User: The target is a SnoaL-like domain-containing protein from Pseudomonadota.

Target sequence: MSDIEANKAVARRYMRAVEEGDVETIEALQHPDCQWWILGHGDMSRADFIASVKGGLLSAQKRTAEVIAITAEGDRVAVEVRGEMVFPDRVYRNDYHNLLIIRDGQIVSGKEYMDTRAVAEAFSAGESGQ

Starting minibinder: SLGLTPEERKEAYKELVKKMKEQVPKNIKEVLEELKKEGITDEKPIKEAIDTVISKGLFFFIMQKIALQQ

Here is the predicted structure of the unmutated complex.
């Protein structure tokens, strides 16, 4: 498997783990020094990112993360994802674009872009669950 | 809040998250000591429940922060 195809496979495995709620795999695929940047939030540590993803997975009754396309050049992998999270009192849908840097089979950094208006429509009322 | 720059809001958020993470372990320790006095010694389910609460709280706090970027 080429380095580019191996990097794409890591990104696909990561997105499948997100959809399945497989926090153990989500954690294992990230280099110990992995750093994130999230549009609307800014920089986020590996630990905070994993905790936040876990929190979302635990709060949602159902989650989908459909990979629409993956484009890669070297260690840079761009993933187009259509996501849905079903909560007891709302459904959150968004289109994401994640830029992952993948080296030696692990994510070493990630940037997450999404439609912040869709986030506001689902979460702005301060009526978060628990 | 009012009058804060984006950078100051980011730092205030980081500090809030840090305080949440520091307070929960202290409260866990106190609860576990009380349970030991009553003969209950299996700490794992309690720690997992509190970790769940923190993780859920962090998720919703981040989503609300992103929502304010309108």
């Amino acid at each position: 498997m080429s380095d580019i195809e191996a990097n794409k496979a890591v990104a696909r495995r990561y997105m499948r783990a997100v959809e399945e709620g497989d926090v153990e795999t989500i954690e294992a695929l990230q280099h110990p020094d992995c750093q994130w940047w999230i549009l609307g939030h800014g920089d986020m540590s590996r630990a905070d990112f994993i905790a936040s993803v876990k929190g979302g997975l635990l709060s949602a009754q159902k989650r989908t993360a459909e990979v629409i396309a993956i484009t890669a050049e070297g260690d840079r992998v761009a993933v187009e994802v259509r996501g849905e999270m079903v909560f007891p009192d709302r459904v959150y849908r968004n289109d994401y674009h994640n830029l992952l840097i993948i080296r030696d089979g692990q994510i070493v950094s990630g940037k997450e872009y999404m439609d912040t208006r869709a986030v506001a429509e689902a979460f702005s009322a301060g009526e978060s669950g628990q | 809040s009012l009058g804060l720059t984006p950078e100051e809001r980011k730092e205030a958020y980081k500090e809030l998250v840090k305080k949440m993470k520091e307070q929960v372990p202290k409260n866990i320790k106190e609860v576990l000591e009380e349970l030991k006095k009553e003969g209950i010694t299996d700490e794992k389910p309690i720690k997992e429940a509190i970790d769940t609460v923190i993780s859920k709280g962090l998720f919703f706090f981040i989503m609300q922060k992103i929502a304010l970027q309108q």

Expert: All structures and binding effects here are computed estimates that would need confirming by experiment.

User: True or false: the binder's Thr52Asp variant would outperform the starting design, our first reference.

Expert: False, the two are predicted to tie, so Thr52 stays. Both side chains rest against target Leu58. Asp52 adds a salt bridge to target Lys54, but binder Asp51 loses its own, so one bridge may simply replace another. Binder Gln70 also loses a hydrogen bond to the target's Thr116 backbone.

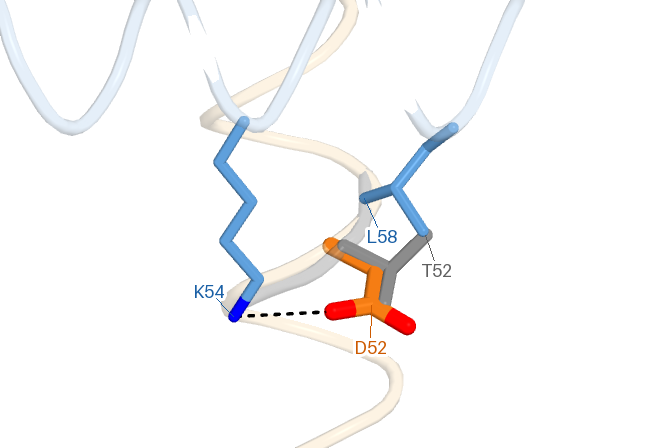
Thr52Asp beside target Lys54 and Leu58, with the old side chain gray, the new one orange and target residues blue. Dashes in these pictures mark polar contacts in a single prediction; some don't hold up in repeat predictions, and the text doesn't count them.

User: How does Phe60Met fare against the reference?

Expert: It fares better in the predictions and becomes the reference. Phe60 contacts target Ser59, Phe87 and Phe123, whereas Met60 keeps only Phe123. A flexible hydrophobic chain may fit here more comfortably than a rigid ring.

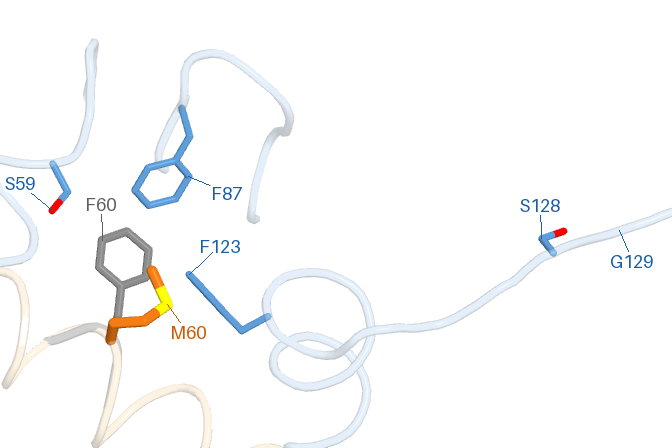
Phe60Met near target Ser59, Phe87 and Phe123.

User: True or false: Lys19Arg is predicted to strengthen binding.

Expert: False; predicted binding gets weaker, and Lys19 stays. Neither residue, in the binder's first helix, steadily touches the target. Binder Lys21 gains a salt bridge to target Asp48, so the contacts don't explain the decline.

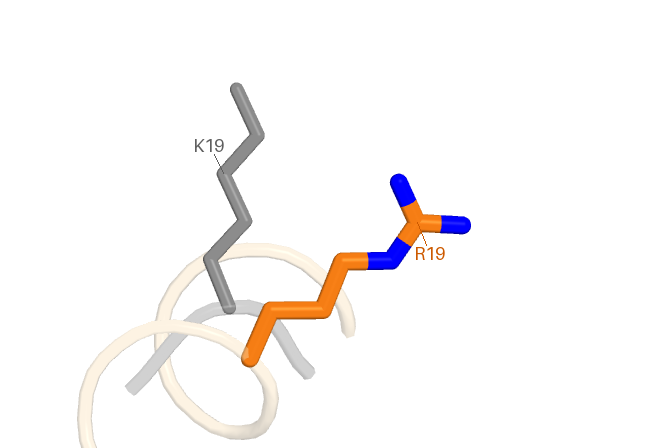
Lys19Arg, with the old binder overlaid on the new pose.

User: With Thr52Tyr + Ile62Asn + Ile66Tyr + Ala67Leu, would the modelled binder hold on more firmly?

Expert: No, much less firmly by prediction, so the set is dropped. No reliable bound arrangement emerges. In the reference, binder Ile62 lies against target His41 and Met44, while Ile66 and Ala67 meet target Val119. Added polarity and bulk could spoil that fit, though no single mutation can be blamed.

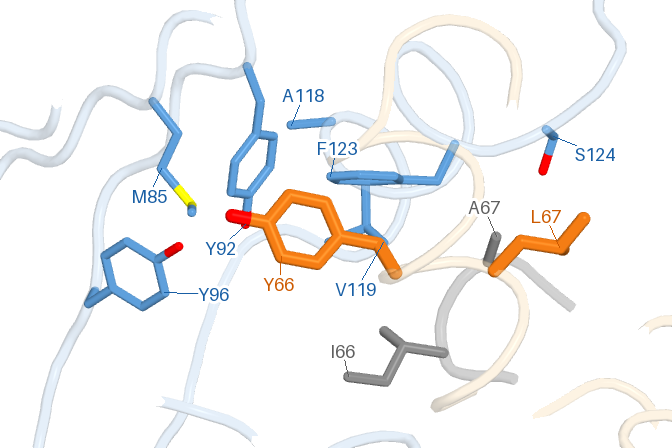
Ile66Tyr and Ala67Leu overlaid on the earlier pose, near target Tyr92, Val119 and Phe123.

User: Is the Gln69Met variant predicted to bind less well than the reference?

Expert: Yes, far weaker binding is predicted, so Gln69 stays. Near the end of the binder's second helix, glutamine touches target Gly40 and Thr116, while methionine reaches only Gly40. Losing the contact with polar Thr116 may be the cost.

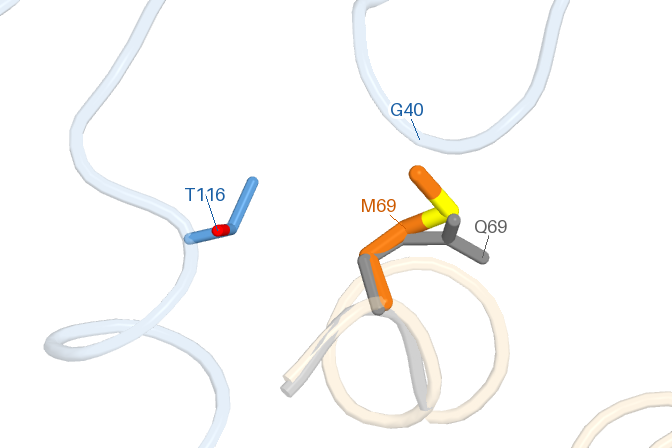
Gln69Met beside target Gly40 and Thr116.

User: Evaluate how Lys19Arg + Glu43Pro + Thr52Asp + Ser55Ala affects the binder.

Expert: It is predicted to outperform the reference, and all four mutations carry forward. Asp52 pairs with the positive charge of target Lys54 and still contacts target Leu58. Ala55 grazes target Ala51 and Gly55, much as serine does; Arg19 brushes target Ala125, and Pro43 makes no steady contact. Individually, Thr52Asp ties and Lys19Arg does worse, so the gain may come from the other mutations or the combination.

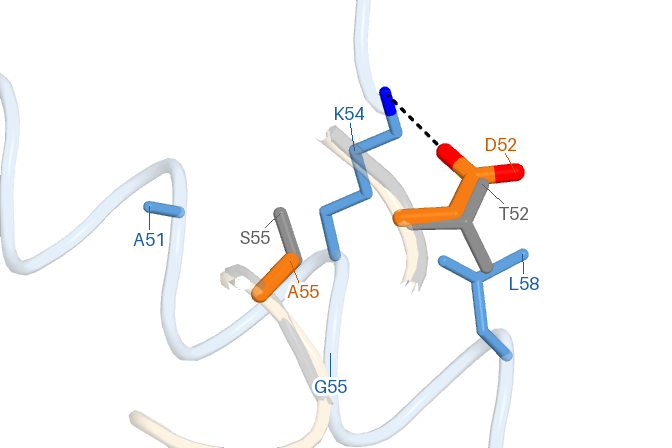
Thr52Asp and Ser55Ala with target Ala51, Lys54, Gly55 and Leu58.

User: True or false: Asp52Ile + Leu58His + Phe59Thr + Met63Phe would outperform this new reference.

Expert: False, it is predicted to underperform badly and is discarded. His58 and Thr59 form hydrogen bonds to the target backbone, but the bridge to target Lys54 disappears, as do binder Phe59's contacts with target Met85, Phe87 and Phe123. Phe63 trades target Val119 for Tyr92. The new polar bonds apparently cannot offset the combined losses.

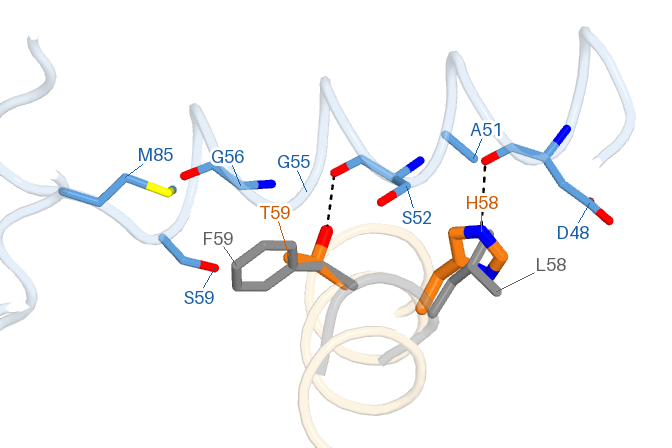
Phe59Thr and Leu58His near target Asp48, Ser52, Gly56 and Met85.

User: How does Glu30Ala fare?

Expert: About equally in the predictions, so Glu30 stays. This first-helix position has no steady target contact with either side chain.

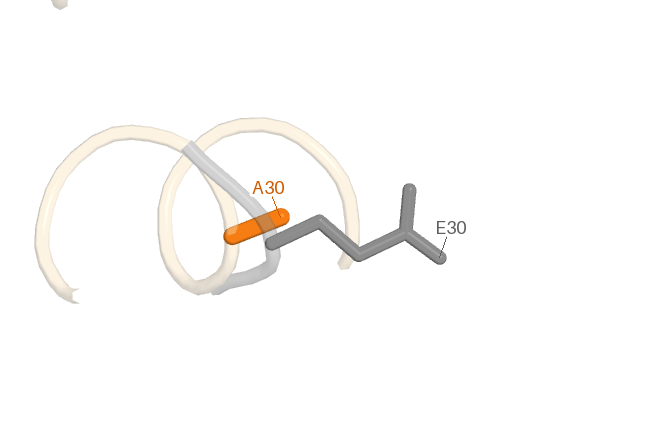
Glu30Ala, with no target residue close enough to draw.

User: True or false: Gln69Met is predicted to strengthen binding in the current reference.

Expert: False; computed binding is essentially unchanged, and Gln69 remains. Both residues touch only target Gly40. Here glutamine has no contact with target Thr116 to lose, which may explain why the same mutation costs so much more in the earlier step.

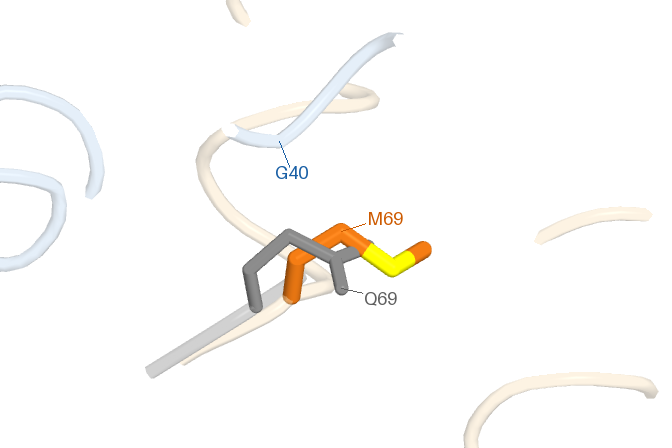
Gln69Met beside target Gly40.

User: Would Leu2Arg + Gly3Asn + Val24Leu + Gln69Met be expected to give a firmer hold?

Expert: No, the modelled hold is about as firm as before, and the reference stands. Binder positions 2 and 3, in the opening loop, and 24, in the first helix, make no lasting target contact before or after. Met69 again preserves the contact with target Gly40.

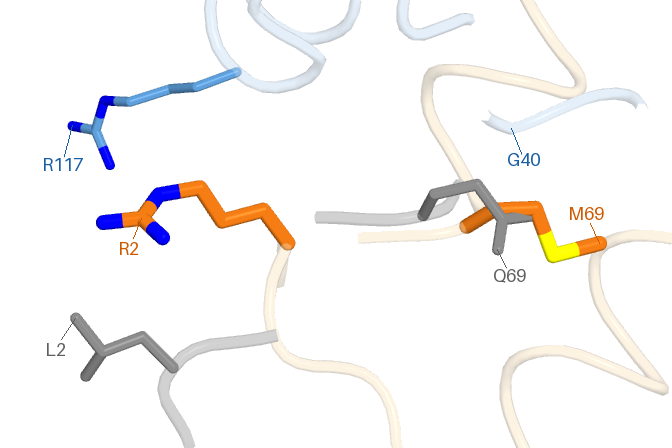
Gln69Met and Leu2Arg with target Gly40 and Arg117.

User: Is Asp52Trp + Ile62Asn + Gln64Val + Ala67Trp expected to bind less well?

Expert: Yes, far weaker binding is expected, and none is kept. The variant has no dependable placement on the target. Trp52 removes the charge facing target Lys54, Asn62 makes a hydrophobic contact polar, and Trp67 may crowd target Val119 and Ala120. Their separate effects are unresolved.

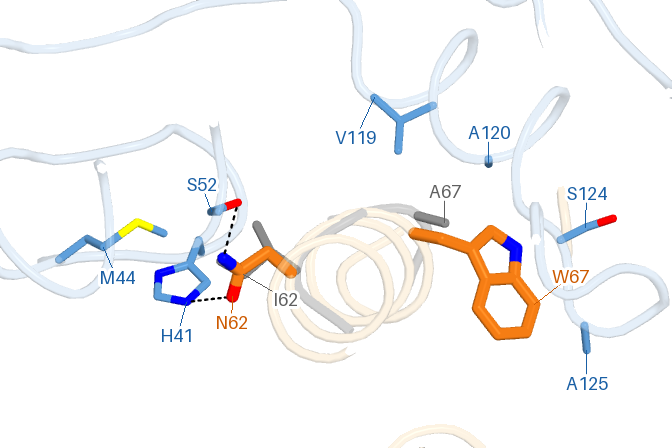
Ala67Trp and Ile62Asn near target His41, Met44, Val119 and Ala120.

User: Evaluate Lys56Leu against the reference.

Expert: It probably underperforms, so Lys56 stays. Lysine lies against target Leu58, but with leucine the modelled binder shifts, and position 56 meets target Gly40, Thr116 and Val119 instead. The extra hydrophobic side chain may encourage a competing, less favorable placement.

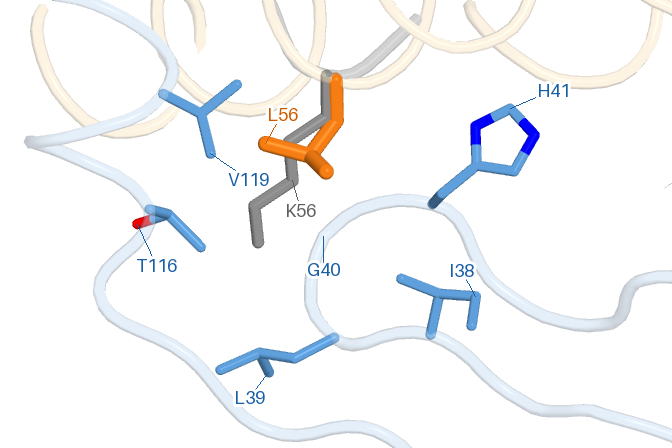
Lys56Leu near target Gly40, Thr116 and Val119, with the old binder overlaid on the new pose.

User: True or false: Ala55Arg + Lys56Gln + Gln64Thr + Ile66Lys would outperform the reference.

Expert: False, it falls far behind in the predictions and is dropped. Its position on the target is too uncertain to read contacts from. Lys66 would put a charge where isoleucine meets target Met114 and Val119, a plausible penalty, though the other mutations may contribute.

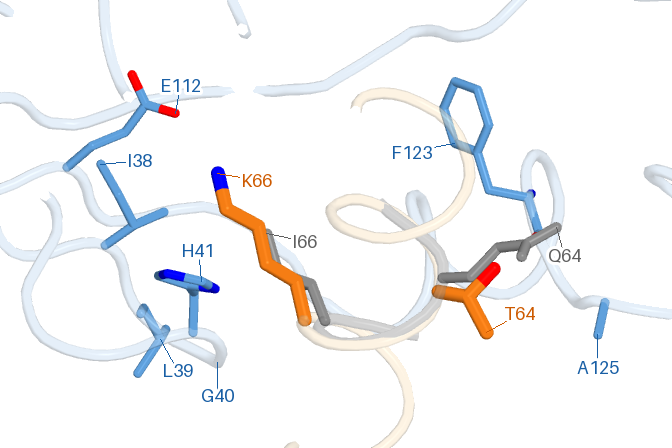
Ile66Lys and Gln64Thr overlaid on the earlier pose, near target Gly40, His41 and Phe123.

User: How does Asp52Glu + Met63Trp + Ile66His + Gln69Glu fare?

Expert: Much worse, by prediction, so the reference holds. Glu52 keeps the negative charge but loses the bridge to target Lys54, suggesting that length matters. Trp63 hydrogen-bonds to target Ser52, and His66 to the target's Leu39 backbone. Meanwhile, binder Lys65 loses target His41, and binder Leu58 loses target Ser52. The larger rings may make their contacts at their neighbors' expense.

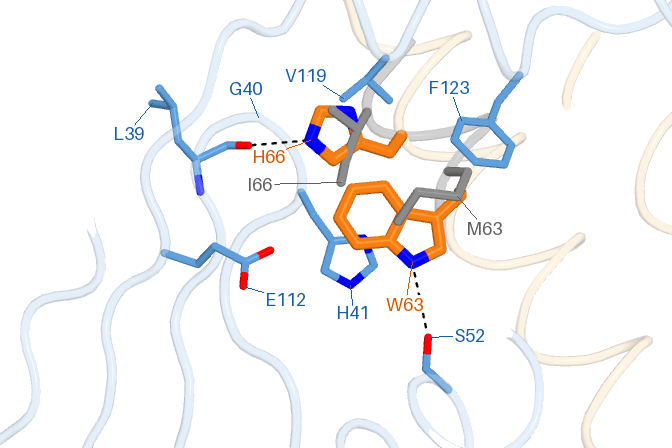
Ile66His and Met63Trp near target Leu39, His41, Ser52 and Phe123.

User: True or false: Asp52Ile alone is predicted to strengthen binding.

Expert: False; predicted binding gets far weaker, and Asp52 stays. Isoleucine still touches target Leu58 but cannot pair with target Lys54, and binder Gln64 loses target Phe123. The missing bridge probably matters. Threonine also lacks a charge yet ties with aspartate in the first step, perhaps because binder Asp51 supplies the bridge there.

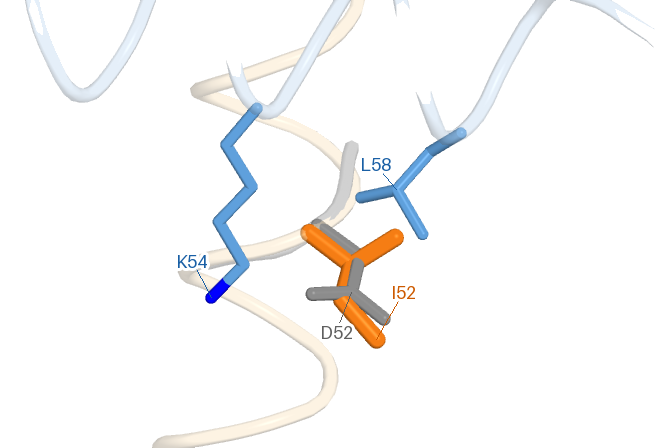
Asp52Ile beside target Lys54 and Leu58.

User: With Ile66Phe, would the modelled binder hold on more firmly?

Expert: No, far less firmly in the predictions, so Ile66 stays. The ring keeps isoleucine's partners and adds target Leu39 and His41. However, binder Lys65 loses both its packing against His41 and its hydrogen bond to that residue's backbone, and binder Leu58 loses target Ser52. The same losses accompany the His66 variant, suggesting that a ring here displaces useful interactions.

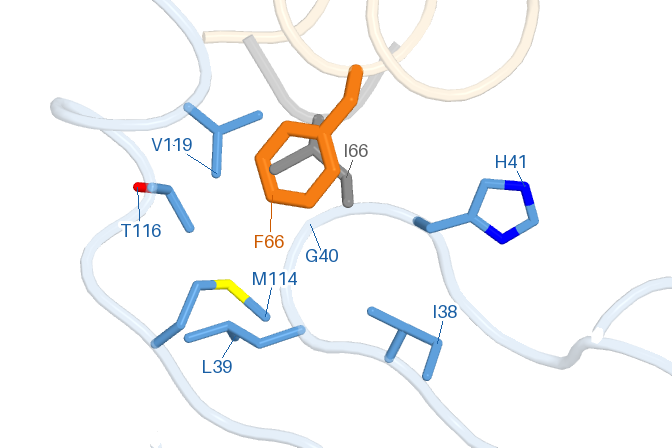
Ile66Phe among target Leu39, Gly40, His41, Met114, Thr116 and Val119.

User: Is weaker binding predicted for Glu38Lys?

Expert: No, comparable binding is expected, and Glu38 remains. The charge reverses at a first-helix site where neither residue steadily engages the target.

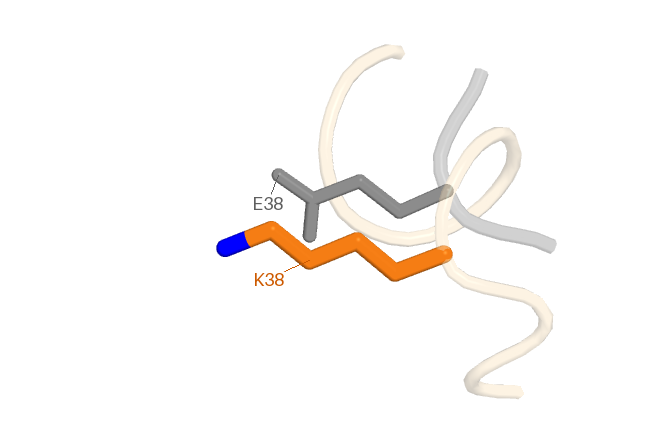
Glu38Lys, with no target residue near enough to show.

User: Evaluate how Ile66Val affects the binder.

Expert: It probably matches the reference, which keeps Ile66. Valine gives up target Met114 but retains Gly40, Thr116 and Val119. A smaller branched hydrophobic residue seems sufficient, and unlike phenylalanine it leaves binder Lys65's contacts intact.

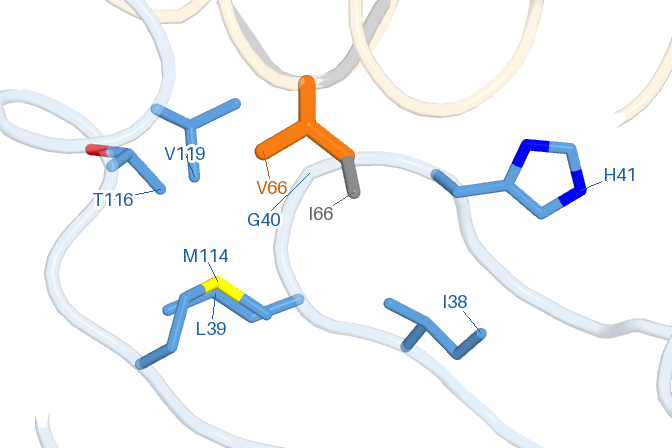
Ile66Val among target Gly40, Met114, Thr116 and Val119.

User: True or false: Ala55Gln + Leu58Ser + Phe59Gln + Ala67Val would outperform the reference.

Expert: False, it is predicted to do far worse and is discarded. No convincing bound arrangement appears. In the reference, binder Leu58 covers target Asp48, Ala51 and Ser52, while binder Phe59 lies over target Gly55 and Gly56 and reaches a hydrophobic cluster. Polar replacements plausibly undo that packing, although this step isolates neither.

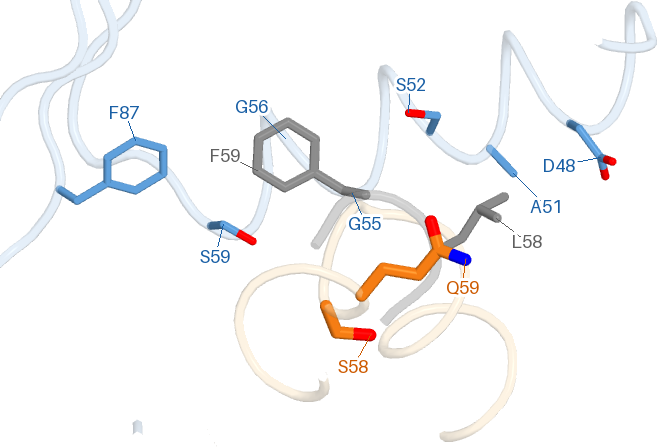
Phe59Gln and Leu58Ser overlaid on the earlier pose, near target Ala51, Ser52, Gly55 and Phe87.

User: Which design comes out best, and what does this target want?

Expert: The best carries Lys19Arg + Glu43Pro + Thr52Asp + Ser55Ala + Phe60Met. It is predicted to bind far better than the start, with a confidently modelled interface.

Final sequence: SLGLTPEERKEAYKELVKRMKEQVPKNIKEVLEELKKEGITDPKPIKEAIDDVIAKGLFMFIMQKIALQQ

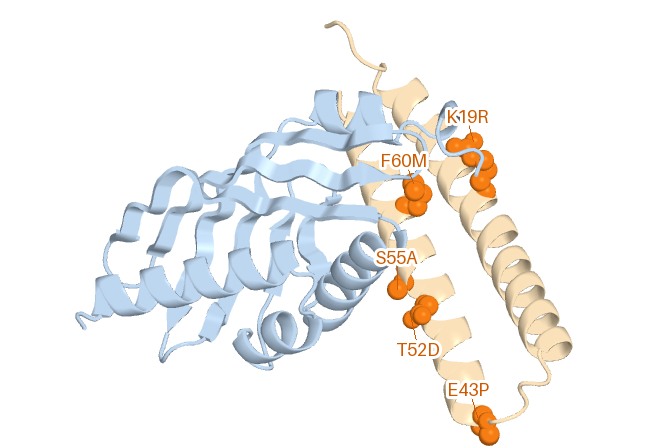
The final complex, with the target pale blue, the binder pale orange and side chains that differ from the start as orange spheres.

The predictions favor a largely hydrophobic face on the binder's second helix: Leu58 against the target helix, aromatic Phe59 reaching target Met85, Phe87 and Phe123, Ile62 beside target His41 and Met44, and Met63 and small Ala67 at target Val119. These positions change only in groups, so their individual needs are inferred.

Single mutations give clearer preferences: flexible methionine over phenylalanine at binder position 60, compact isoleucine or valine at 66, lysine over leucine at 56, and aspartate over isoleucine at 52, opposite target Lys54. Glutamine is the safer choice at 69.

The predictions disfavor losing the bridge to target Lys54, disturbing binder Lys65's hydrogen bond to target His41, and loading the hydrophobic face with polar or bulky residues, even when they add contacts. Mutations away from the interface offer no predicted gain on their own.